User: The target is a SnoaL-like domain-containing protein from Rhodobacterales, possibly just one domain of it. Where does this minibinder sit on it?

Target sequence: MTATDTFFSAWSKADDAARLAIIRDVVTDGCTYDDPRSQGILTGDAAIADYVGNFARMAVGASVVVVKTDLRGACERATIAFRMADGMEQTGKYFIDHDGDKITRMVGFVGTGADS

Starting binder: MRVRLWIDDKTSVVVDAPDNALSKIPVEYDGETYSFYVLLYEGRLMASVKHKGKLRKAKIEEA

Predicted starting complex, target first:
């Protein structure tokens, strides 16, 4: 599993300690995370894990999967499907910077990147 | 945005929740804490609530 696969697997983990451990393994100490719902830039494994936990606690029964990735150098573009238990799905497009085996920066957008 | 968060089938509270955000909103009722996890995004309203360590889907509506 890639670091990106591993990171998004944490989004459905209800156990707080397990979620933090998963995220800590794949992000750097100073990793930043920013998406439209995070209300600012999050820094560090603990802040990121807490935010991801809000999703896991809000969306009980959801699955979060990496649909497609593209890699150029240390930069990754990933399409993520957030699939709710009731069948609703939202797609996110993430731009992810890597340093070796770990993620250093994540920026998420809503949608596939299509014009609307 | 003002939203109604249902504690049970007869009891609700109206709170301000950040628009376009995923947030935790603690609510005190009858001496107990109900932690709501709320997503408001592009007209979509979703919530769960944790109370006494148990997590369940929560009813939410625009107030």
């Amino acid at each position: 599993m890639t670091a990106t696969d591993t990171f998004f697997s944490a989004w459905s983990k209800a156990d707080d300690a397990a979620r933090l451990a998963i995220i800590r393994d794949v992000v750097t100490d100073g990793c930043t995370y920013d998406d439209p719902r995070s209300q600012g830039i999050l820094t560090g494994d603990a802040a990121i894990a807490d935010y991801v936990g809000n999703f896991a606690r809000m969306a009980v029964g959801a699955s979060v999967v990496v649909v497609k990735t593209d890699l150029r150098g240390a930069c990754e573009r990933a399409t993520i499907a957030f699939r709710m238990a009731d069948g609703m799905e939202q797609t996110g497009k993430y731009f992810i910077d890597h340093d070796g085996d770990k993620i250093t920066r994540m920026v998420g957008f809503v949608g596939t990147g299509a014009d609307s | 945005m003002r939203v109604r968060l249902w504690i049970d089938d007869k009891t609700s509270v109206v709170v301000d929740a950040p628009d376009n955000a995923l947030s935790k909103i603690p609510v005190e009722y009858d001496g107990e804490t109900y932690s709501f996890y709320v997503l408001l995004y592009e007209g979509r309203l979703m919530a769960s609530v944790k109370h006494k360590g148990k997590l369940r889907k929560a009813k939410i509506e625009e107030a």

Expert: The site spans the target's helical residues Y51, N54, F55, R57 and M58, strand residues M88, Q90 and V110, and loop residues P36, R37, Q39 and V60. The binder meets it mostly with strands. All structures and outcomes here are computed predictions, with no assay behind them.

User: Call the best design so far the incumbent, and make each mutation on it. What does Y37->S do, in the binder's fourth strand?

Expert: It is predicted to weaken binding. The tyrosine lies against the target's N54, R57 and M58, and with serine no reliable pose emerges. Such a short side chain probably cannot cover that helical surface.

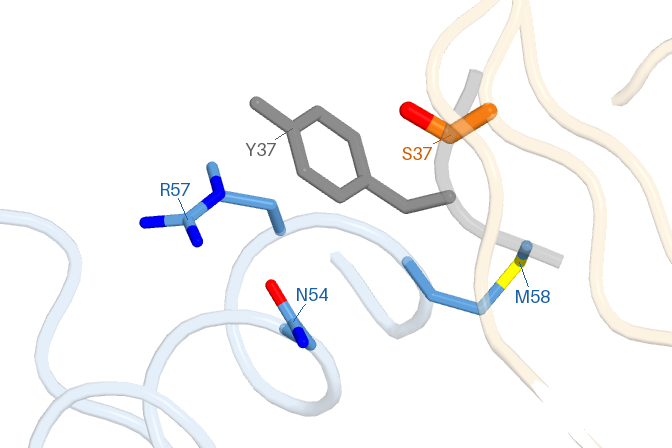
Y37->S beside target N54, R57 and M58, with the old side chain gray, the new one orange and target residues blue. Throughout, dashed lines are the polar contacts of just the one model drawn; the text counts only contacts that most of the models share.

User: And Y37->K?

Expert: This mutant underperforms in silico, and its placement is uncertain. Lysine has length but no flat ring, and it may bring a positive charge near the target's R57.

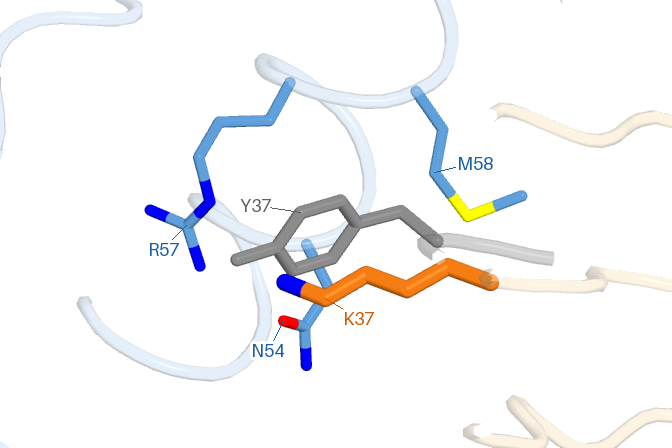
Y37->K with target N54, R57 and M58.

User: What about Y37->Q?

Expert: It scores below the incumbent, again without a dependable pose. Small, charged and neutral polar replacements all fall short, suggesting that the broad aromatic ring is what suits this spot. The starting design stays.

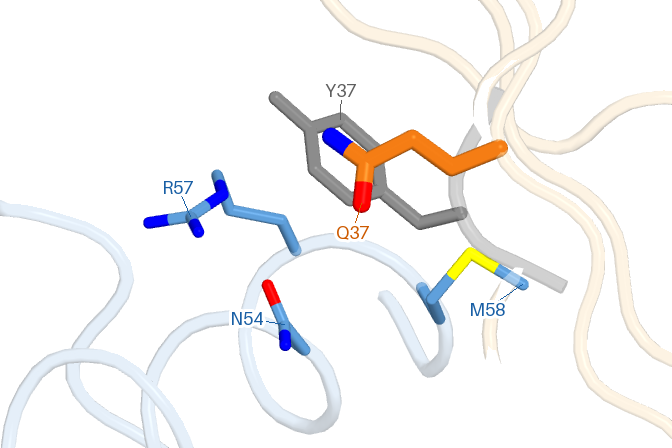
Y37->Q beside target N54, R57 and M58.

User: How does S48->Y fare, in the fifth strand?

Expert: It is expected to reduce affinity. The serine hydrogen-bonds to the backbone of target R57 and nestles against M58. The mutant cannot be placed with confidence, but tyrosine is plausibly too large for so close an approach.

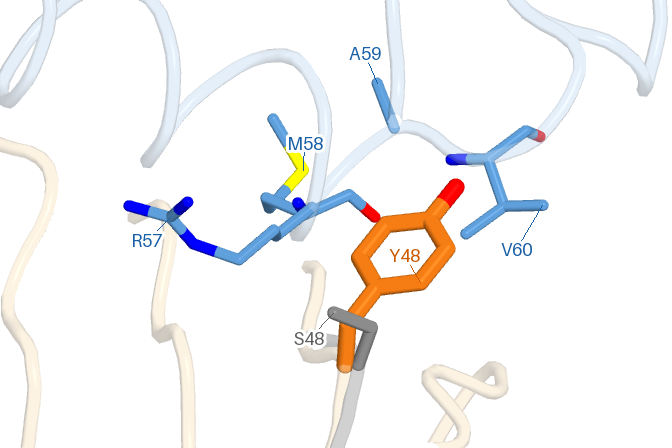
S48->Y laid onto the earlier design's pose, with target R57, M58, A59 and V60.

User: And L55->M, in the sixth strand?

Expert: The mutation is predicted to diminish binding. Leucine rests on the target's R57 and V60, while methionine yields no trustworthy pose. Both are hydrophobic, so leucine's branched, less flexible shape may be what matters.

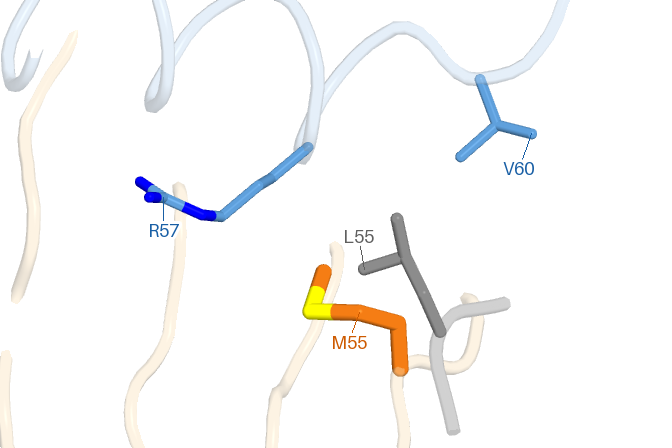
L55->M near target R57 and V60.

User: What happens with S23->V, in the third strand?

Expert: It outperforms the starting design in silico and becomes the incumbent. Serine only grazes target Q39; valine grazes Q39 and N54, while binder M46 loses contact with target M88. These contacts hardly explain the gain, though valine's preference for strands could steady the binder.

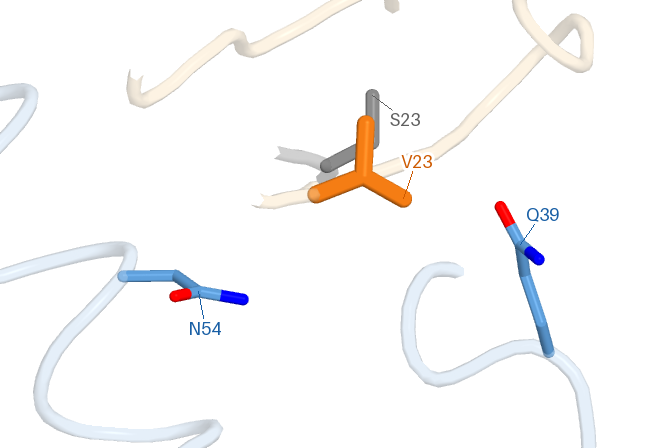
S23->V with target Q39 and N54.

User: What about K50->E, in the fifth strand?

Expert: This is predicted to strengthen binding, and it is carried forward. The lysine barely reaches target D16, whereas glutamate forms a salt bridge with target R57. Pairing opposite charges there is the likely benefit.

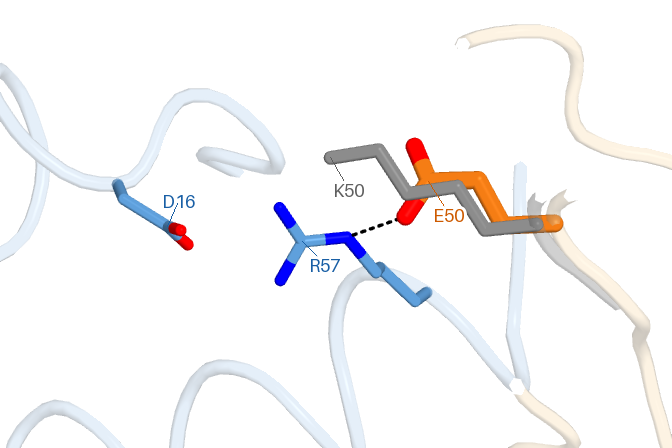
K50->E with target D16 and R57.

User: And L39->D, in the fourth strand?

Expert: It is predicted to boost binding greatly, so it joins V23 and E50 in the incumbent. Aspartate keeps leucine's contacts with target R37 and M58 and adds a salt bridge to R37. That pairing apparently outweighs a side effect: the binder's R44 now sits near the same positive arginine.

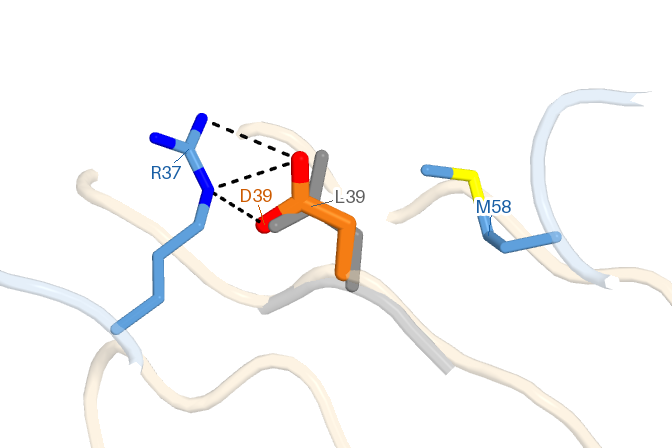
L39->D beside target R37 and M58.

User: How does L22->F do, in the third strand?

Expert: It scores far below the incumbent. Leucine fits among the target's R37, Y51, N54, F55 and M58, with backbone hydrogen bonds to R37 and N54. Phenylalanine touches the same residues, but the bond to R37's backbone disappears, as does binder A21's contact with target Q39. The larger ring probably pries this stretch away.

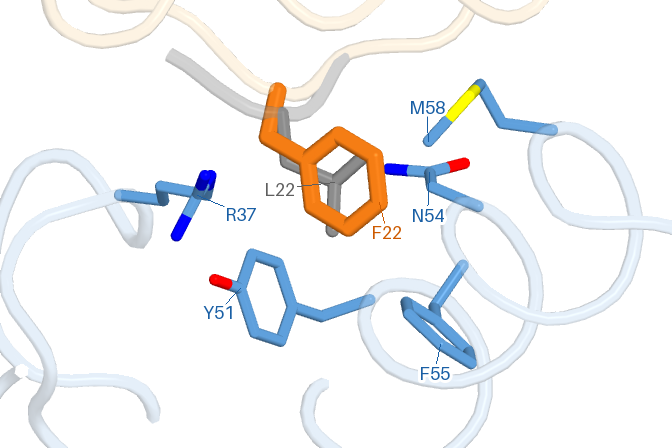
L22->F among target R37, Y51, N54, F55 and M58.

User: What of V38->F, in the fourth strand?

Expert: Affinity is expected to fall sharply. Either side chain just brushes target M58. The mutant even gains a contact from binder M46 to target M84 and a hydrogen bond from binder S48 to M58's backbone, so the contacts leave the loss unexplained.

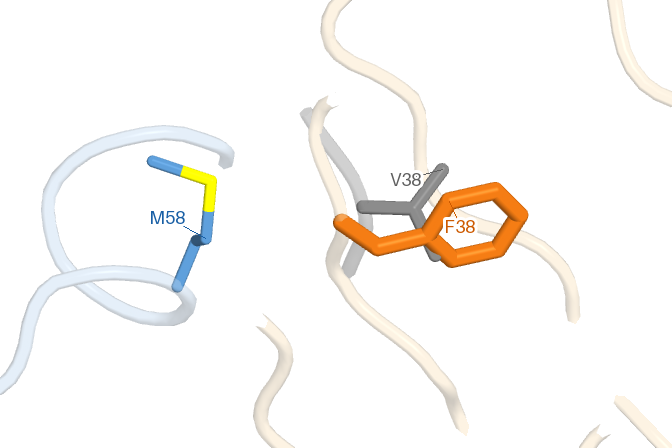
V38->F near target M58.

User: And R44->F, in a binder loop?

Expert: It scores about level with the incumbent, which keeps R44. Phenylalanine removes the positive charge near target R37 and settles against M88. Both changes look helpful on paper, so this position seems to contribute little.

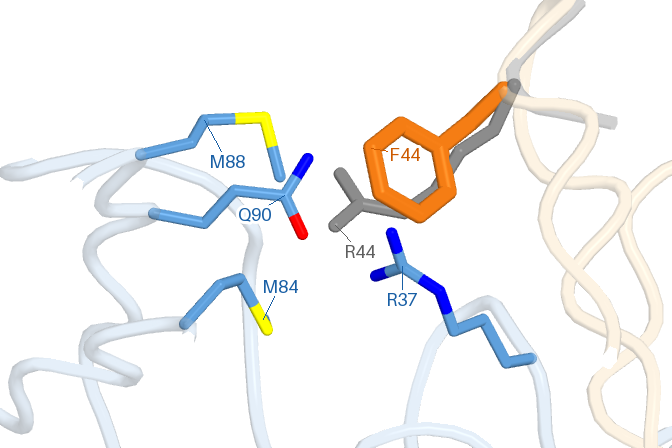
R44->F with target R37, M84, M88 and Q90.

User: What does Y41->Q do, also in a loop?

Expert: It is predicted to weaken binding. Tyrosine lies against the target's P36, R37 and V110. Glutamine trades those contacts for a hydrogen bond to Q90, and binder L22 stops packing against R37. One polar link seems a poor substitute for the ring's coverage.

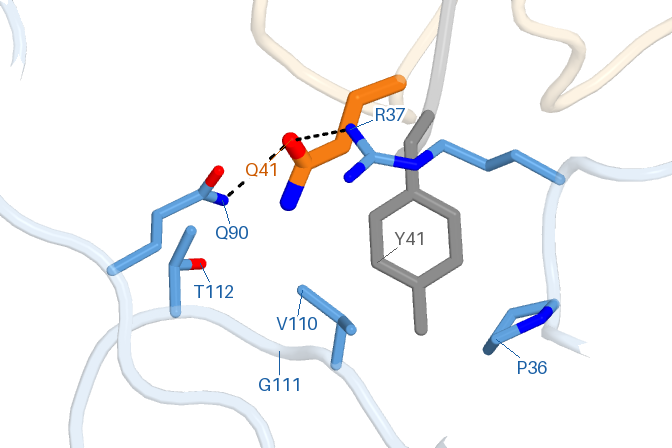
Y41->Q with target P36, R37, Q90, V110, G111 and T112.

User: Returning to binder position 39, what about D39->Y?

Expert: It underperforms in silico, so aspartate stays. Tyrosine still touches target R37 and M58 and adds a hydrogen bond to Q90, while binder R44 leaves R37 for M88. But the salt bridge is gone. Aspartate outranks both leucine and tyrosine, which points to its charge as the advantage.

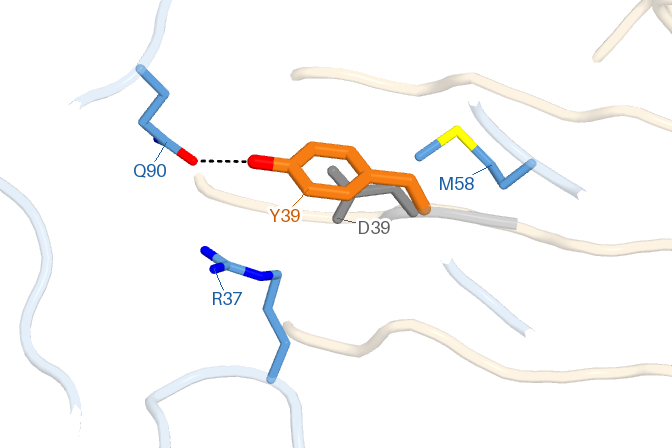
D39->Y beside target R37, M58 and Q90.

User: And V23->P?

Expert: Binding is predicted to diminish severely. Valine only skims target N54, yet with proline there is no credible pose. Proline lacks a backbone NH and restricts the chain, so it may distort the strand that carries binder L22.

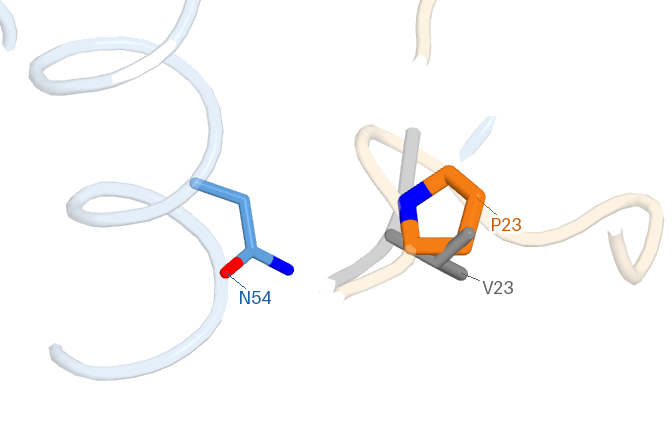
V23->P laid onto the earlier design's pose, near target N54.

User: What about K24->R, one residue along?

Expert: Predicted binding is essentially unchanged, and the mutation is not kept. Both positive side chains make only glancing contact with target N54.

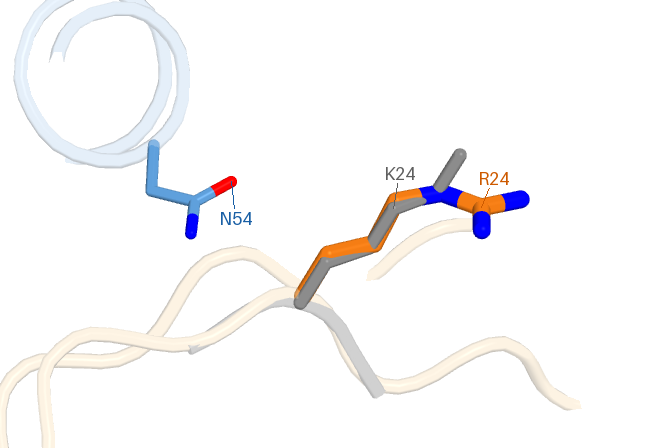
K24->R near target N54.

User: And K24->S?

Expert: It scores on a par with the incumbent, so lysine remains. Serine grazes target N54 just as lysine does, suggesting that neither length nor charge is required here.

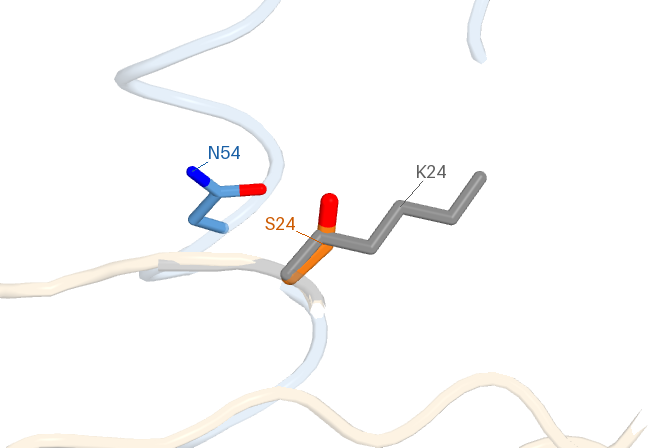
K24->S beside target N54.

User: How about K24->Q?

Expert: This mutant underperforms by a wide margin in silico. The binder shifts its pose, and glutamine lies against target F109 instead of brushing N54. Since arginine and serine are both tolerated, local chemistry offers no clear reason for the shift.

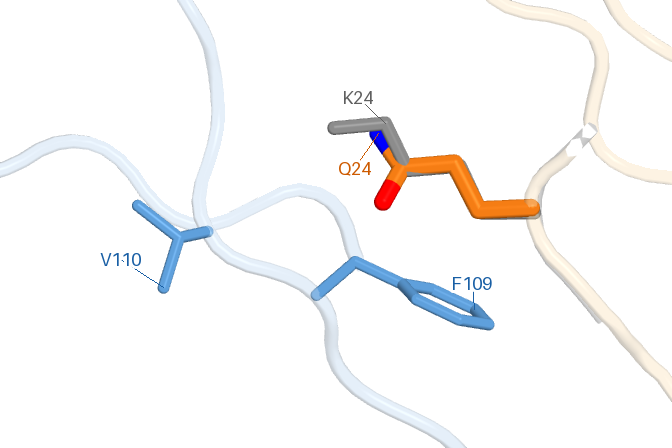
K24->Q with target F109 and V110, the old binder laid onto the new pose.

User: What does V38->R do?

Expert: It is expected to reduce affinity substantially. Arginine, like valine, scarcely meets target M58, so the contacts give no explanation. With phenylalanine also faring badly, a compact side chain may be needed to keep the binder's own strand properly packed.

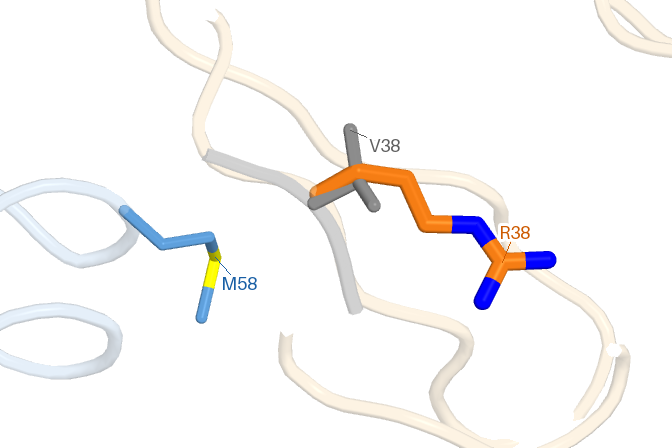
V38->R near target M58.

User: Which design comes out best overall?

Expert: The one carrying S23->V, K50->E and L39->D. It scores far above the start, and its interface is predicted with confidence.

Final binder: MRVRLWIDDKTSVVVDAPDNALVKIPVEYDGETYSFYVDLYEGRLMASVEHKGKLRKAKIEEA

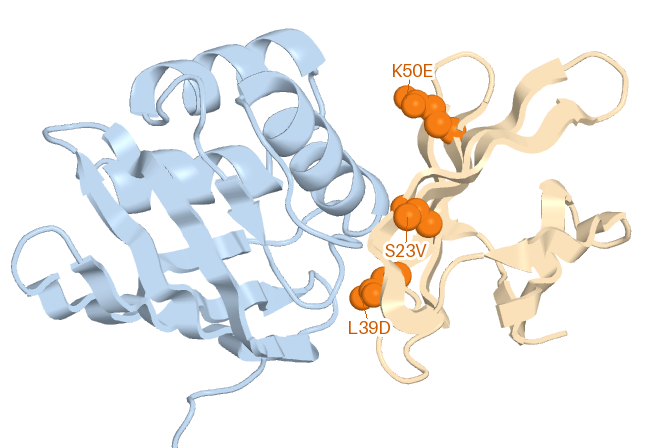
The whole final complex, with the target pale blue, the binder pale orange and side chains that differ from the start as orange spheres.

User: So what does this target want from a binder?

Expert: The predictions favor acidic partners for its two arginines: binder D39 for target R37, and binder E50 for target R57. They also favor closely fitted packing. Binder L22 sits among target Y51, N54, F55 and M58 while bonding to R37's backbone, and binder L55 rests on target R57 and V60. Aromatic rings suit binder position 37, over the target's helix, and position 41, against target P36, R37 and V110. A small serine at binder position 48 reaches the backbone of R57.

Within the binder, valine is favored at 23 and 38 despite little direct contact. Position 44 accepts arginine or phenylalanine, and 24 accepts lysine, arginine or serine, though not glutamine. The predictions argue against extra bulk at 22, 38 or 48, methionine at 55, proline at 23, and giving up either tyrosine ring or the charge at 39.